# Designing a minibinder against an Arm DNA-binding domain

The target is an Arm DNA-binding domain-containing protein from Enterobacterales.

Target sequence: MTQYRQQNNKNDGITQRNTDVLTDKKLKSLKPEGKLYKLSDRDGLYVAVSKTGVISFRYDYRFNRCRDTITFGRYSDDGITLAEARNLLLEAKKLLNSGVSPASS

Starting binder, the first template: NEEEEEKEEKLKELEKSLKLLRKALKSQKKEFERFKKYPDSEDEKEELKEMKEEIKSLEKFIKRLEERLKENQ

In silico complex, binder last:
Amino acid sequence: MTQYRQQNNKNDGITQRNTDVLTDKKLKSLKPEGKLYKLSDRDGLYVAVSKTGVISFRYDYRFNRCRDTITFGRYSDDGITLAEARNLLLEAKKLLNSGVSPASS
Amino acid sequence: NEEEEEKEEKLKELEKSLKLLRKALKSQKKEFERFKKYPDSEDEKEELKEMKEEIKSLEKFIKRLEERLKENQ
Repeated sequence: MTQYRQQNNKNDGITQRNTDVLTDKKLKSLKPEGKLYKLSDRDGLYVAVSKTGVISFRYDYRFNRCRDTITFGRYSDDGITLAEARNLLLEAKKLLNSGVSPASS
Repeated sequence: NEEEEEKEEKLKELEKSLKLLRKALKSQKKEFERFKKYPDSEDEKEELKEMKEEIKSLEKFIKRLEERLKENQ
């Protein structure tokens, strides 16, 4: 069965595996790296991992020639899940499509 | 009434998102107050600045979604 699938598309058309899509397993494995770093999910969602190991869900966008960043929350026990962050991104994009910035005044 | 059902579903998703964001904001504010009590180090000062910006971002997003909810009622 597996030999009939395109399971080995890893080398064709694949850019970077660590930046394709996040998973809970991947997020739980992230460690601090001496400076803030970012890992992409999909649709422009990403996580930022701080020097202290805090993982936050963010989205960068432009609105009226201004660049801005919205945070949706943290990946933690009392924060939000990956699925919840993806849903909040959808709400932010609905605001942008209607001409309203989700994070600017 | 398909249009009304779609509108009701979108309102439910908005309310669910607001509830989630308010919970996240409360948690972030609690963590910010706890973190302020530590001795100052360069990494902790930078983290406090990040926490402030995250709180501001959450507050703005909540406000925008609250405005959207009012518009659809």

Whether a mutation strengthens, weakens or preserves binding was judged by calculation, and the structures are computed models too; nothing here was measured.

## Trial 1: lysine in place of Leu20, phenylalanine in place of Met51

This pair is inferior by the score, and the template stays as it was. Leu20, in the binder's first helix, rests against the target's Ile80, Glu84 and Leu88. Lysine keeps only Glu84, now through a salt bridge. In the second helix, Phe51 still touches the target's Arg74, as Met51 did, but neighboring Glu47 loses its salt bridge to that arginine. One new charge pair probably doesn't repay the lost nonpolar contact around position 20, though the two mutations weren't separated.

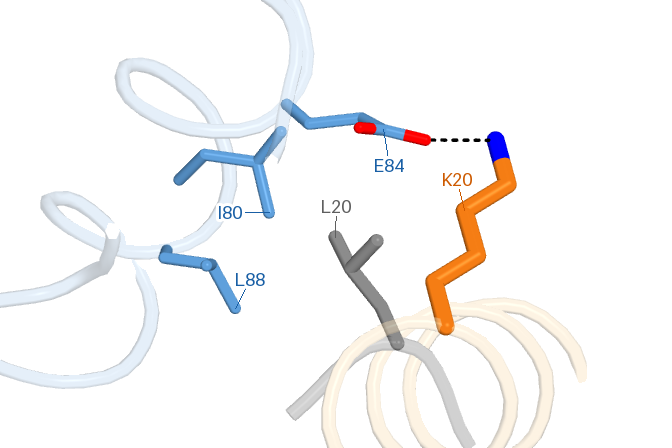
Lysine in place of Leu20, with the old side chain in gray, the new one in orange and the target's Ile80, Glu84 and Leu88 in blue. These views use one predicted model apiece and draw its polar contacts as dashes; the description keeps to bonds found in a majority of the models.

## Trial 2: asparagine in place of Glu54, lysine in place of Phe61

Predicted affinity decreases sharply, so neither mutation is kept. Phe61, in the second helix, sits among the target's Ile70, Phe72, Leu88, Ala92, Leu95 and Pro102, with Glu91 alongside. Glu54 forms salt bridges with the target's Arg58 and Arg74. The model can't place the double mutant reliably, so its new contacts can't be read. A likely reason for the drop is that lysine brings a charge into a mostly nonpolar pocket, while asparagine gives up the charge that faced two arginines.

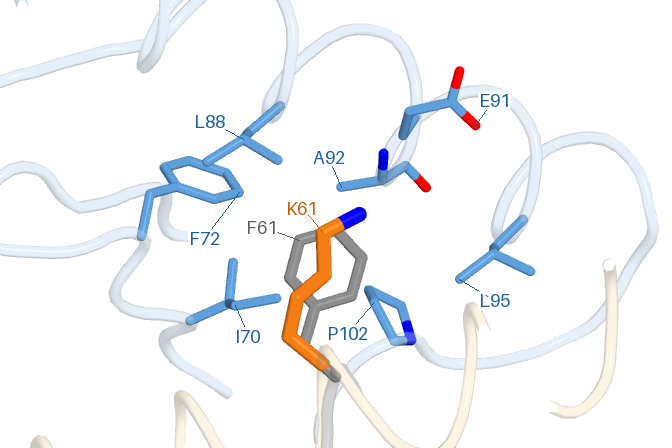
Lysine in place of Phe61, laid onto the earlier design's pose, with the target's Ile70, Phe72, Leu88, Glu91, Ala92, Leu95 and Pro102.

## Trial 3: phenylalanine in place of Gln28, leucine in place of Met51

By the score this design is superior, and both mutations enter the template. Gln28, in the first helix, hydrogen-bonds to the target's Arg74; Phe28 gives up that bond but lies against both Thr71 and Arg74. Leu51 makes only slight contact with Arg74, less than Met51 did. Glu47 and Glu54 lose their salt bridges to Arg74, while Glu54 gains a hydrogen bond to the target's Thr71 and Lys23 gains one to the backbone of Asp78. The broader contact of the aromatic ring may account for the gain, but the pair was tested only together.

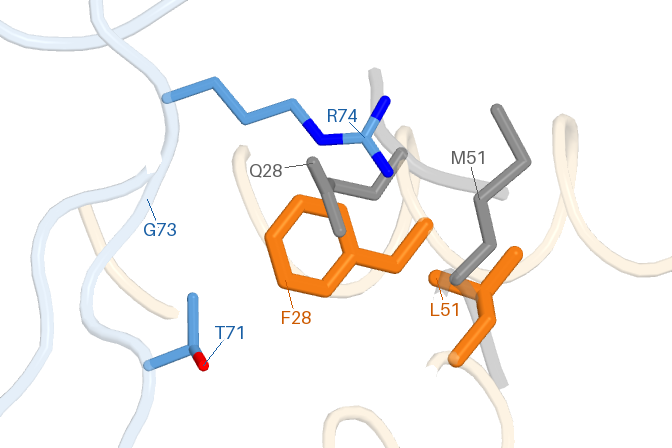
Phenylalanine in place of Gln28 and leucine in place of Met51, with the target's Thr71, Gly73 and Arg74.

## Trial 4: glutamate in place of Leu21, glutamine in place of Phe61

The result is far inferior by the score, and the template is unchanged. Leu21, in the first helix, touches the target's Leu88, and Phe61 fills the nonpolar pocket described above. No trustworthy placement emerges for the mutant. Both mutations put polar groups where the target offers mainly nonpolar surface, which plausibly explains the fall without saying which of them matters more.

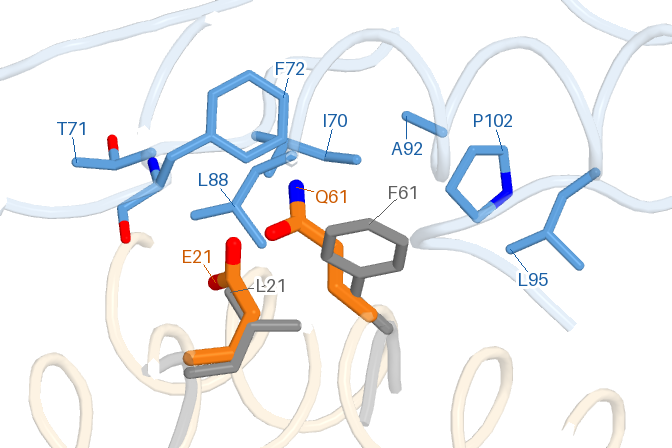
Glutamate in place of Leu21 and glutamine in place of Phe61, laid onto the earlier design's pose, with the target's Ile70, Thr71, Phe72, Leu88, Ala92, Leu95 and Pro102.

## Trial 5: tyrosine in place of Lys23, threonine in place of Asp43

Predicted affinity again decreases strongly, and the template holds. Lys23, in the first helix, hydrogen-bonds to the backbone of the target's Asp78; Tyr23 finds no stable partner. Asp43, in the second helix, is only marginally near the target's Lys51, and Thr43 is just as marginal beside Thr52. The binder also shifts, and Leu20 leaves Ile80 and Glu84. The lost contacts fit the decrease, but the shift makes it hard to assign a cause.

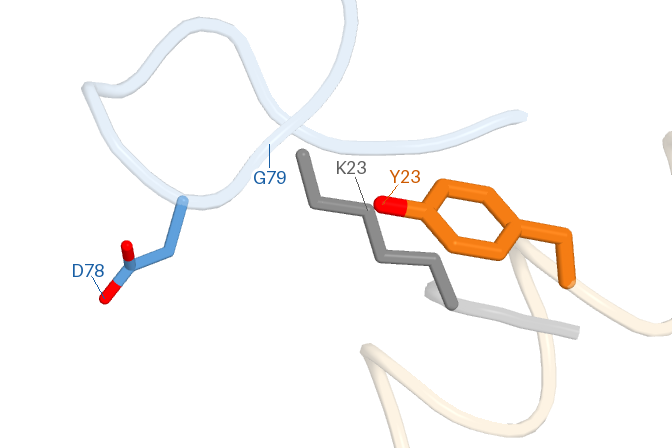
Tyrosine in place of Lys23, with the target's Asp78 and Gly79.

## Trial 6: aspartate in place of Glu31, tryptophan in place of Phe61

This combination is much inferior by the score and isn't carried forward. Asp31, in the first helix, forms a salt bridge with the target's Arg74, which Glu31 only grazed. Trp61 still meets nonpolar residues: the target's Tyr61, Ile70, Ala92, Leu95 and Leu96. It loses Phe72 and Pro102, however, along with the backbone hydrogen bond to Pro102, and the binder moves. Tryptophan may simply be too large for the place phenylalanine occupies.

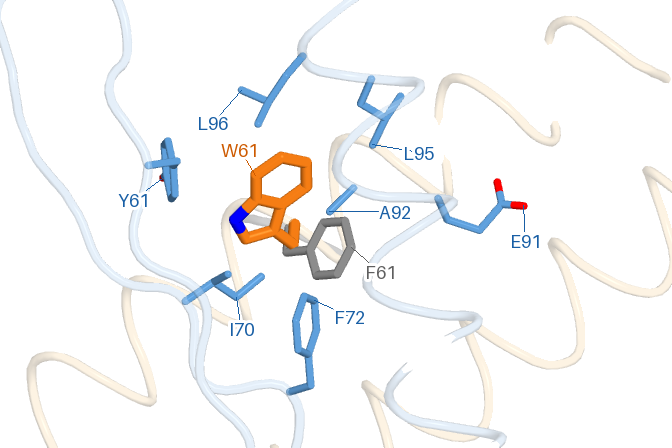
Tryptophan in place of Phe61, with the target's Tyr61, Ile70, Phe72, Glu91, Ala92, Leu95 and Leu96.

## Trial 7: tryptophan in place of Leu21, phenylalanine in place of Arg64

Here too predicted affinity falls a long way, leaving the template as it was. Trp21 reaches more of the target than Leu21 did, touching Ile70, Phe72, Leu88 and Ala92. In the second helix, Arg64 hydrogen-bonds to the backbone of the target's Ser101 and Ser104; Phe64 instead lies against Phe63, Val100, Ser101 and Pro102. The pose shifts, and Lys23 loses its bond to Asp78. Added nonpolar contact doesn't rescue the design, and the contacts don't settle why.

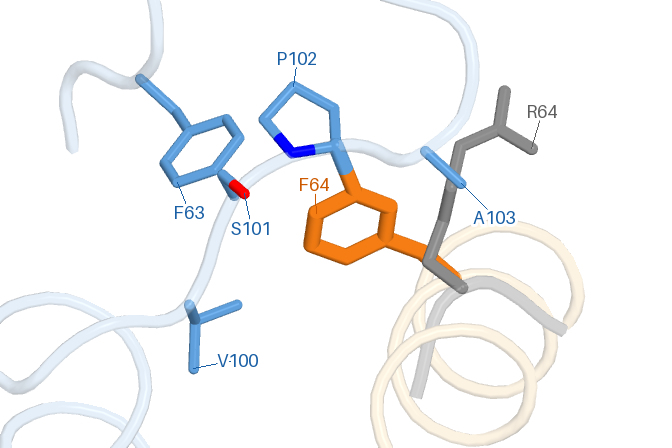
Phenylalanine in place of Arg64, with the old binder laid onto the new pose and the target's Phe63, Val100, Ser101, Pro102 and Ala103.

## Trial 8: methionine in place of Lys60, phenylalanine in place of Arg64

The score puts this pair far below the template, which remains in place. Lys60, in the second helix, lies against the target's Ala103 and Ser104, and Met60 keeps neither contact. Phe64 retains Leu95 and Ser101 but loses Val100, Pro102 and the arginine's hydrogen bonds. Its side chain can't form such bonds, a probable cost in this pose. Glu54 regains a salt bridge with Arg74, evidently not enough to compensate.

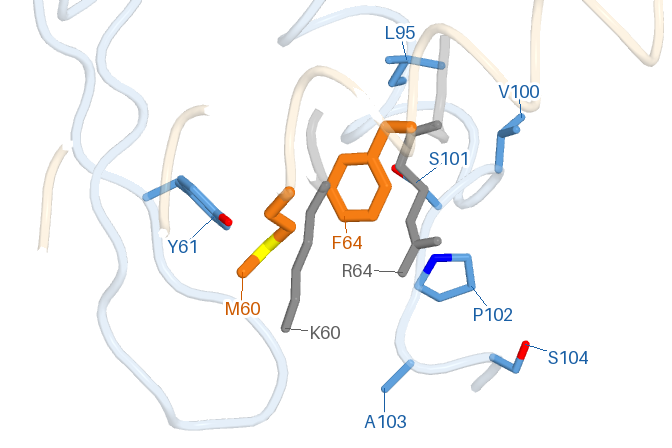
Methionine in place of Lys60 and phenylalanine in place of Arg64, with the target's Tyr61, Leu95, Val100, Ser101, Pro102, Ala103 and Ser104.

## Trial 9: serine in place of Asn1, asparagine in place of Leu65

Predicted affinity increases, and both mutations join the template. Residue 1 has no stable target contact before or after. Leu65, in the second helix, touches the target's Glu91 and Leu95; Asn65 keeps only Leu95. The binder settles into a new pose in which Glu13 pairs with the target's Lys94 and Leu14 meets Lys94 and Leu95, while Leu20 leaves Ile80 and Glu84. The gain may come from these new first-helix contacts more than from asparagine's own.

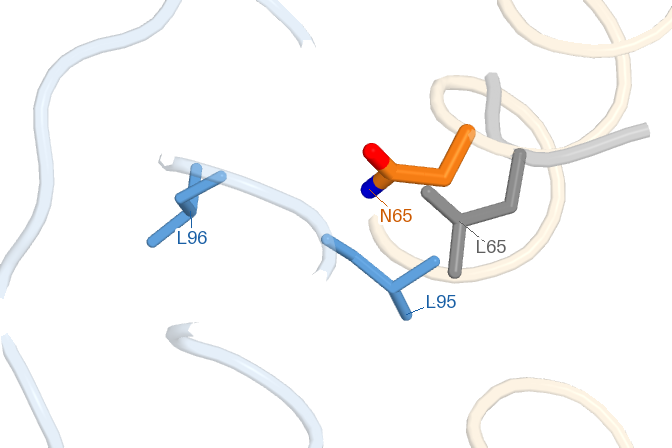
Asparagine in place of Leu65, with the old binder laid onto the new pose and the target's Leu95 and Leu96.

## Trial 10: aspartate in place of Leu21, tyrosine in place of Glu31

The double mutant is greatly inferior by the score, and the template is retained. Leu21 now touches the target's Phe72, and Glu31 forms a salt bridge with Arg74. The mutant has no dependable modelled placement, so what Tyr31 might do can't be seen. Aspartate's charge beside an aromatic ring is a reasonable suspect, but Glu31 changed at the same time.

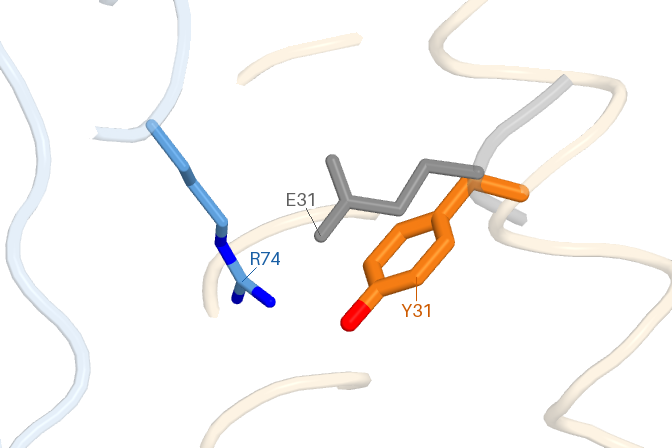
Tyrosine in place of Glu31, laid onto the earlier design's pose, with the target's Arg74.

## Trial 11: glutamine in place of Glu47, valine in place of Leu58

Predicted affinity drops heavily, and neither mutation is retained. In the second helix, Glu47 hydrogen-bonds to the target's Thr52 and touches Val54; Gln47 keeps no stable contact. Leu58 rests on Ile70, whereas the smaller Val58 only brushes Thr71. The pose also moves, breaking the Glu13 pairing with Lys94 and pulling Leu14 away from Lys94 and Leu95. These losses fit the result but don't divide it between the mutations.

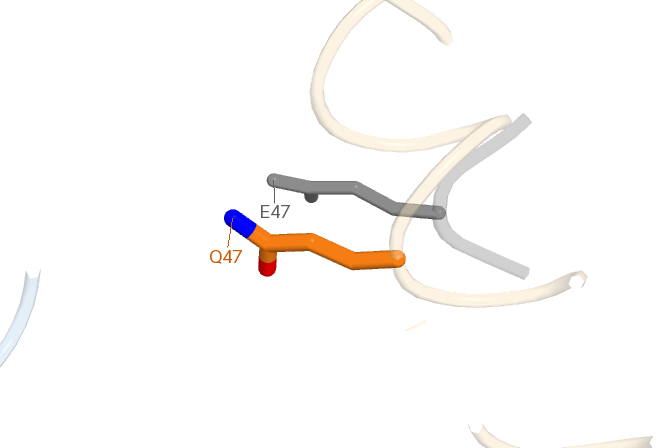
Glutamine in place of Glu47, with the old binder laid onto the new pose and no target residue close enough to be drawn.

## Trial 12: glycine in place of Leu21, isoleucine in place of Arg68

By the score, this variant is far inferior, so the template stands. Gly21 loses Phe72 and is left with a faint contact to the target's Leu88. Arg68, in the second helix, touches Phe63 and Gly99 and hydrogen-bonds to the backbone of Leu95; Ile68 only rests against Leu95. Glycine has no side chain to fill the space and isoleucine's can't hydrogen-bond, so both may contribute.

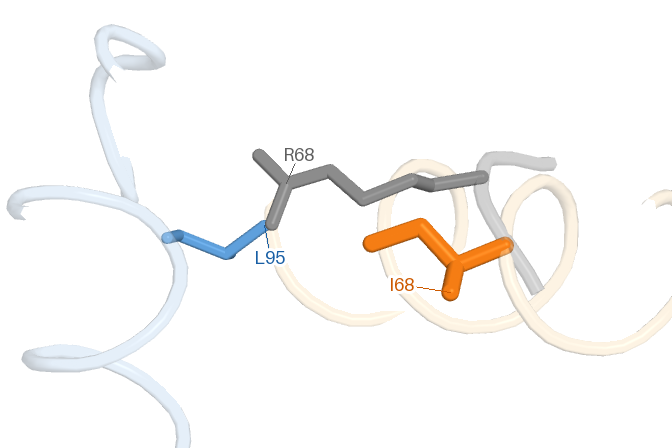
Isoleucine in place of Arg68, with the old binder laid onto the new pose and the target's Leu95.

## Trial 13: aspartate in place of Glu31, threonine in place of Asn65

A large decrease in predicted affinity follows, and the template doesn't change. Asp31 preserves the salt bridge to the target's Arg74. Thr65 loses the contact with Leu95 that Asn65 made. The binder shifts as well: Leu14 leaves Lys94 and Leu95, and Ser17 loses its hydrogen bond to Glu91. With charge retained at position 31, the local contacts offer no full explanation.

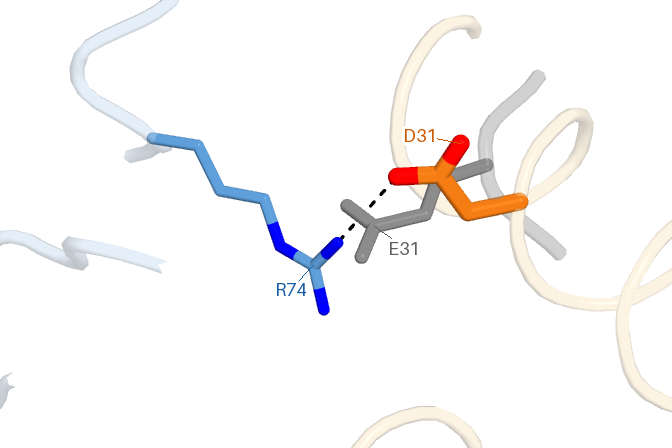
Aspartate in place of Glu31, with the old binder laid onto the new pose and the target's Arg74.

## Trial 14: lysine in place of Ser17, histidine in place of Arg68

This pair scores as far inferior and is set aside. Ser17, in the first helix, hydrogen-bonds to the target's Glu91 and touches Leu95, while Arg68 makes the contacts described in trial 12. The model finds no credible placement for the mutant. Lysine is much larger than serine and may crowd this close contact, but the histidine could be equally to blame.

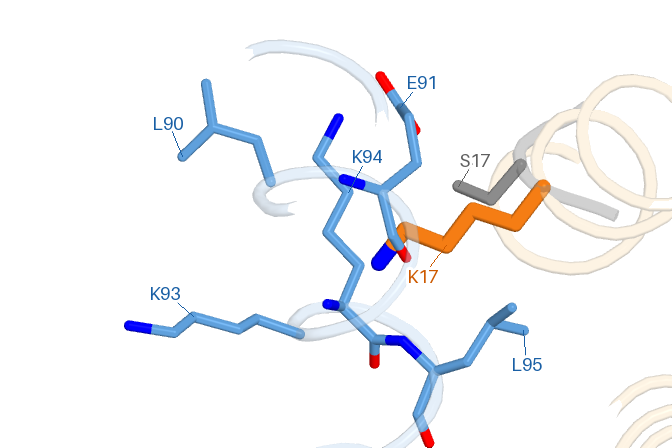
Lysine in place of Ser17, laid onto the earlier design's pose, with the target's Leu90, Glu91, Lys93, Lys94 and Leu95.

## Trial 15: alanine in place of Leu21, methionine in place of Leu51

Predicted affinity decreases markedly, and the template keeps both leucines. Ala21 loses Phe72 and comes only faintly near the target's Leu88. Met51, which restores the starting residue, still touches Arg74. The pose shifts, again costing Glu13 and Leu14 their contacts with Lys94. Alanine's small size probably leaves space unfilled, although the methionine can't be cleared.

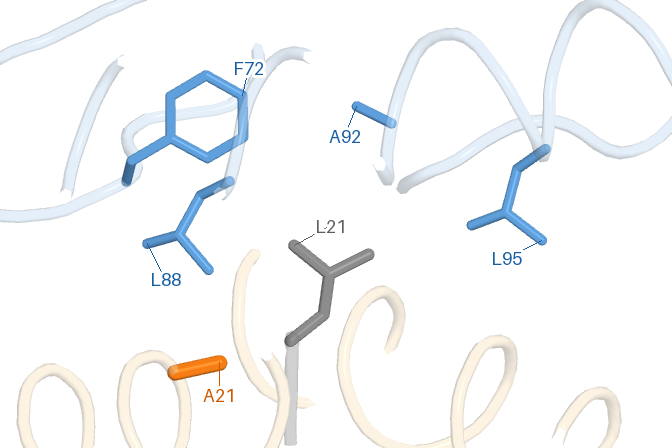
Alanine in place of Leu21, with the target's Phe72, Leu88, Ala92 and Leu95.

## Trial 16: tyrosine in place of Glu47, valine in place of Arg64, leucine in place of Arg68

The triple mutant is far inferior by the score, and none of it is adopted. Tyr47 still touches the target's Thr52 and Val54. Arg64, which in this template hydrogen-bonds to the target's Tyr61 and pairs with Asp68, becomes a valine with only loose contacts. Leu68 merely skims Leu95. Its nonpolar side chain can't replace Arg68's hydrogen bond, one plausible cost among several, since the pose also shifts.

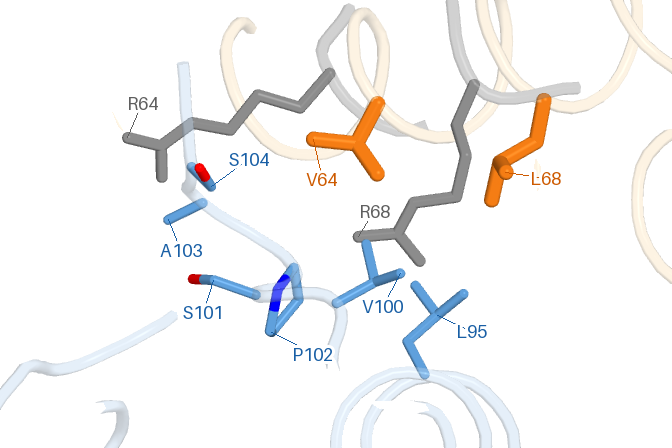
Valine in place of Arg64 and leucine in place of Arg68, with the old binder laid onto the new pose and the target's Leu95, Val100, Ser101, Pro102, Ala103 and Ser104.

## Trial 17: glutamate in place of Lys10, tyrosine in place of Glu31, aspartate in place of Glu47

This design is superior by the score, and all three mutations enter the template. Lys10, in the first helix, had no stable contact; Glu10 hydrogen-bonds to the backbone of the target's Gly99 and touches Val100. Tyr31 trades the salt bridge with Arg74 for contact with Arg74, Asp78 and Gly79. Asp47 hydrogen-bonds to Ser50 and Thr52, and its own backbone bonds to Arg74, though Val54 is lost. The wider set of contacts plausibly explains the gain, which can't be assigned to any one mutation.

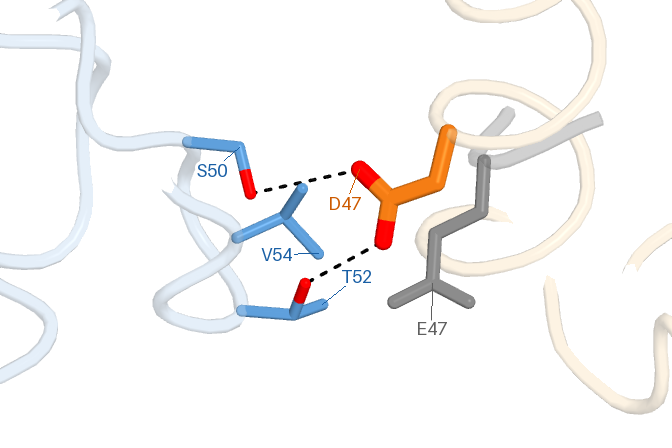
Aspartate in place of Glu47, with the target's Ser50, Thr52 and Val54.

## Trial 18: valine in place of Leu11, methionine in place of Arg64, alanine in place of Asn72

The score is essentially level with the template's, which therefore stays. Val11 loses the target's Val100, while Ala72 still touches it. Met64 keeps Phe63 but gives up the hydrogen bond to Tyr61 and the salt bridge with Asp68. Those polar contacts may add little here, or another of the mutations may offset their loss.

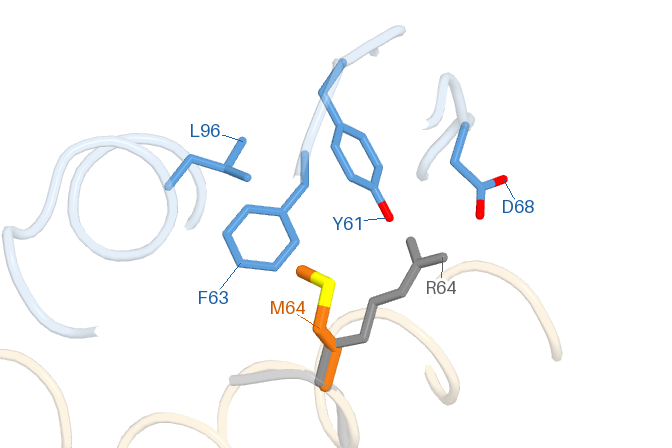
Methionine in place of Arg64, with the target's Tyr61, Phe63, Asp68 and Leu96.

## The final design

The best design is the template set in trial 17, predicted to be far superior to the starting binder. It carries serine at 1, glutamate at 10, phenylalanine at 28, tyrosine at 31, aspartate at 47, leucine at 51 and asparagine at 65.

Final binder: SEEEEEKEEELKELEKSLKLLRKALKSFKKYFERFKKYPDSEDEKEDLKELKEEIKSLEKFIKRNEERLKENQ

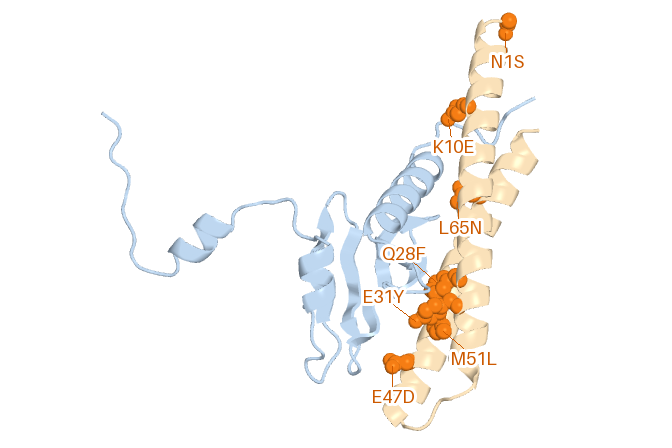
The whole final complex, with the target in pale blue, the binder in pale orange and the side chains that differ from the start as orange spheres.

## What this target wants from a binder

The predictions favor a nonpolar core. Phe61 faces the target's Tyr61, Ile70, Ala92, Leu95 and Leu96, and lysine, glutamine and tryptophan there all came with large losses. Leu21 follows the same pattern: acidic, smaller and larger replacements all fared far worse. Every one of these changes had a partner, so the case is consistent rather than isolated.

Around that core, the target's basic residues favor acidic partners: Glu50 and Glu54 at Arg58, Glu54 at Arg74 and Glu13 at Lys94. At 47, short, acidic aspartate sits in the best design, while glutamine and tyrosine appeared in poor ones. Charge isn't needed everywhere, since Phe28 and Tyr31 lie along the Thr71 to Gly79 stretch in the best design. Tyr31 also appeared in a failed pair, so its value may depend on its surroundings.

Near the end of the second helix, Arg68 is worth keeping: isoleucine, histidine and leucine all accompanied large losses. Arg64 is less clear, because phenylalanine and valine came with losses but methionine with no real change. Asn65 is favored over leucine and perhaps threonine, and small Ser17 over lysine.

What to avoid, on these predictions, is charge in the nonpolar core, a change of size at Leu21 or Phe61, and any mutation that pulls the first helix away from Lys94 and Leu95.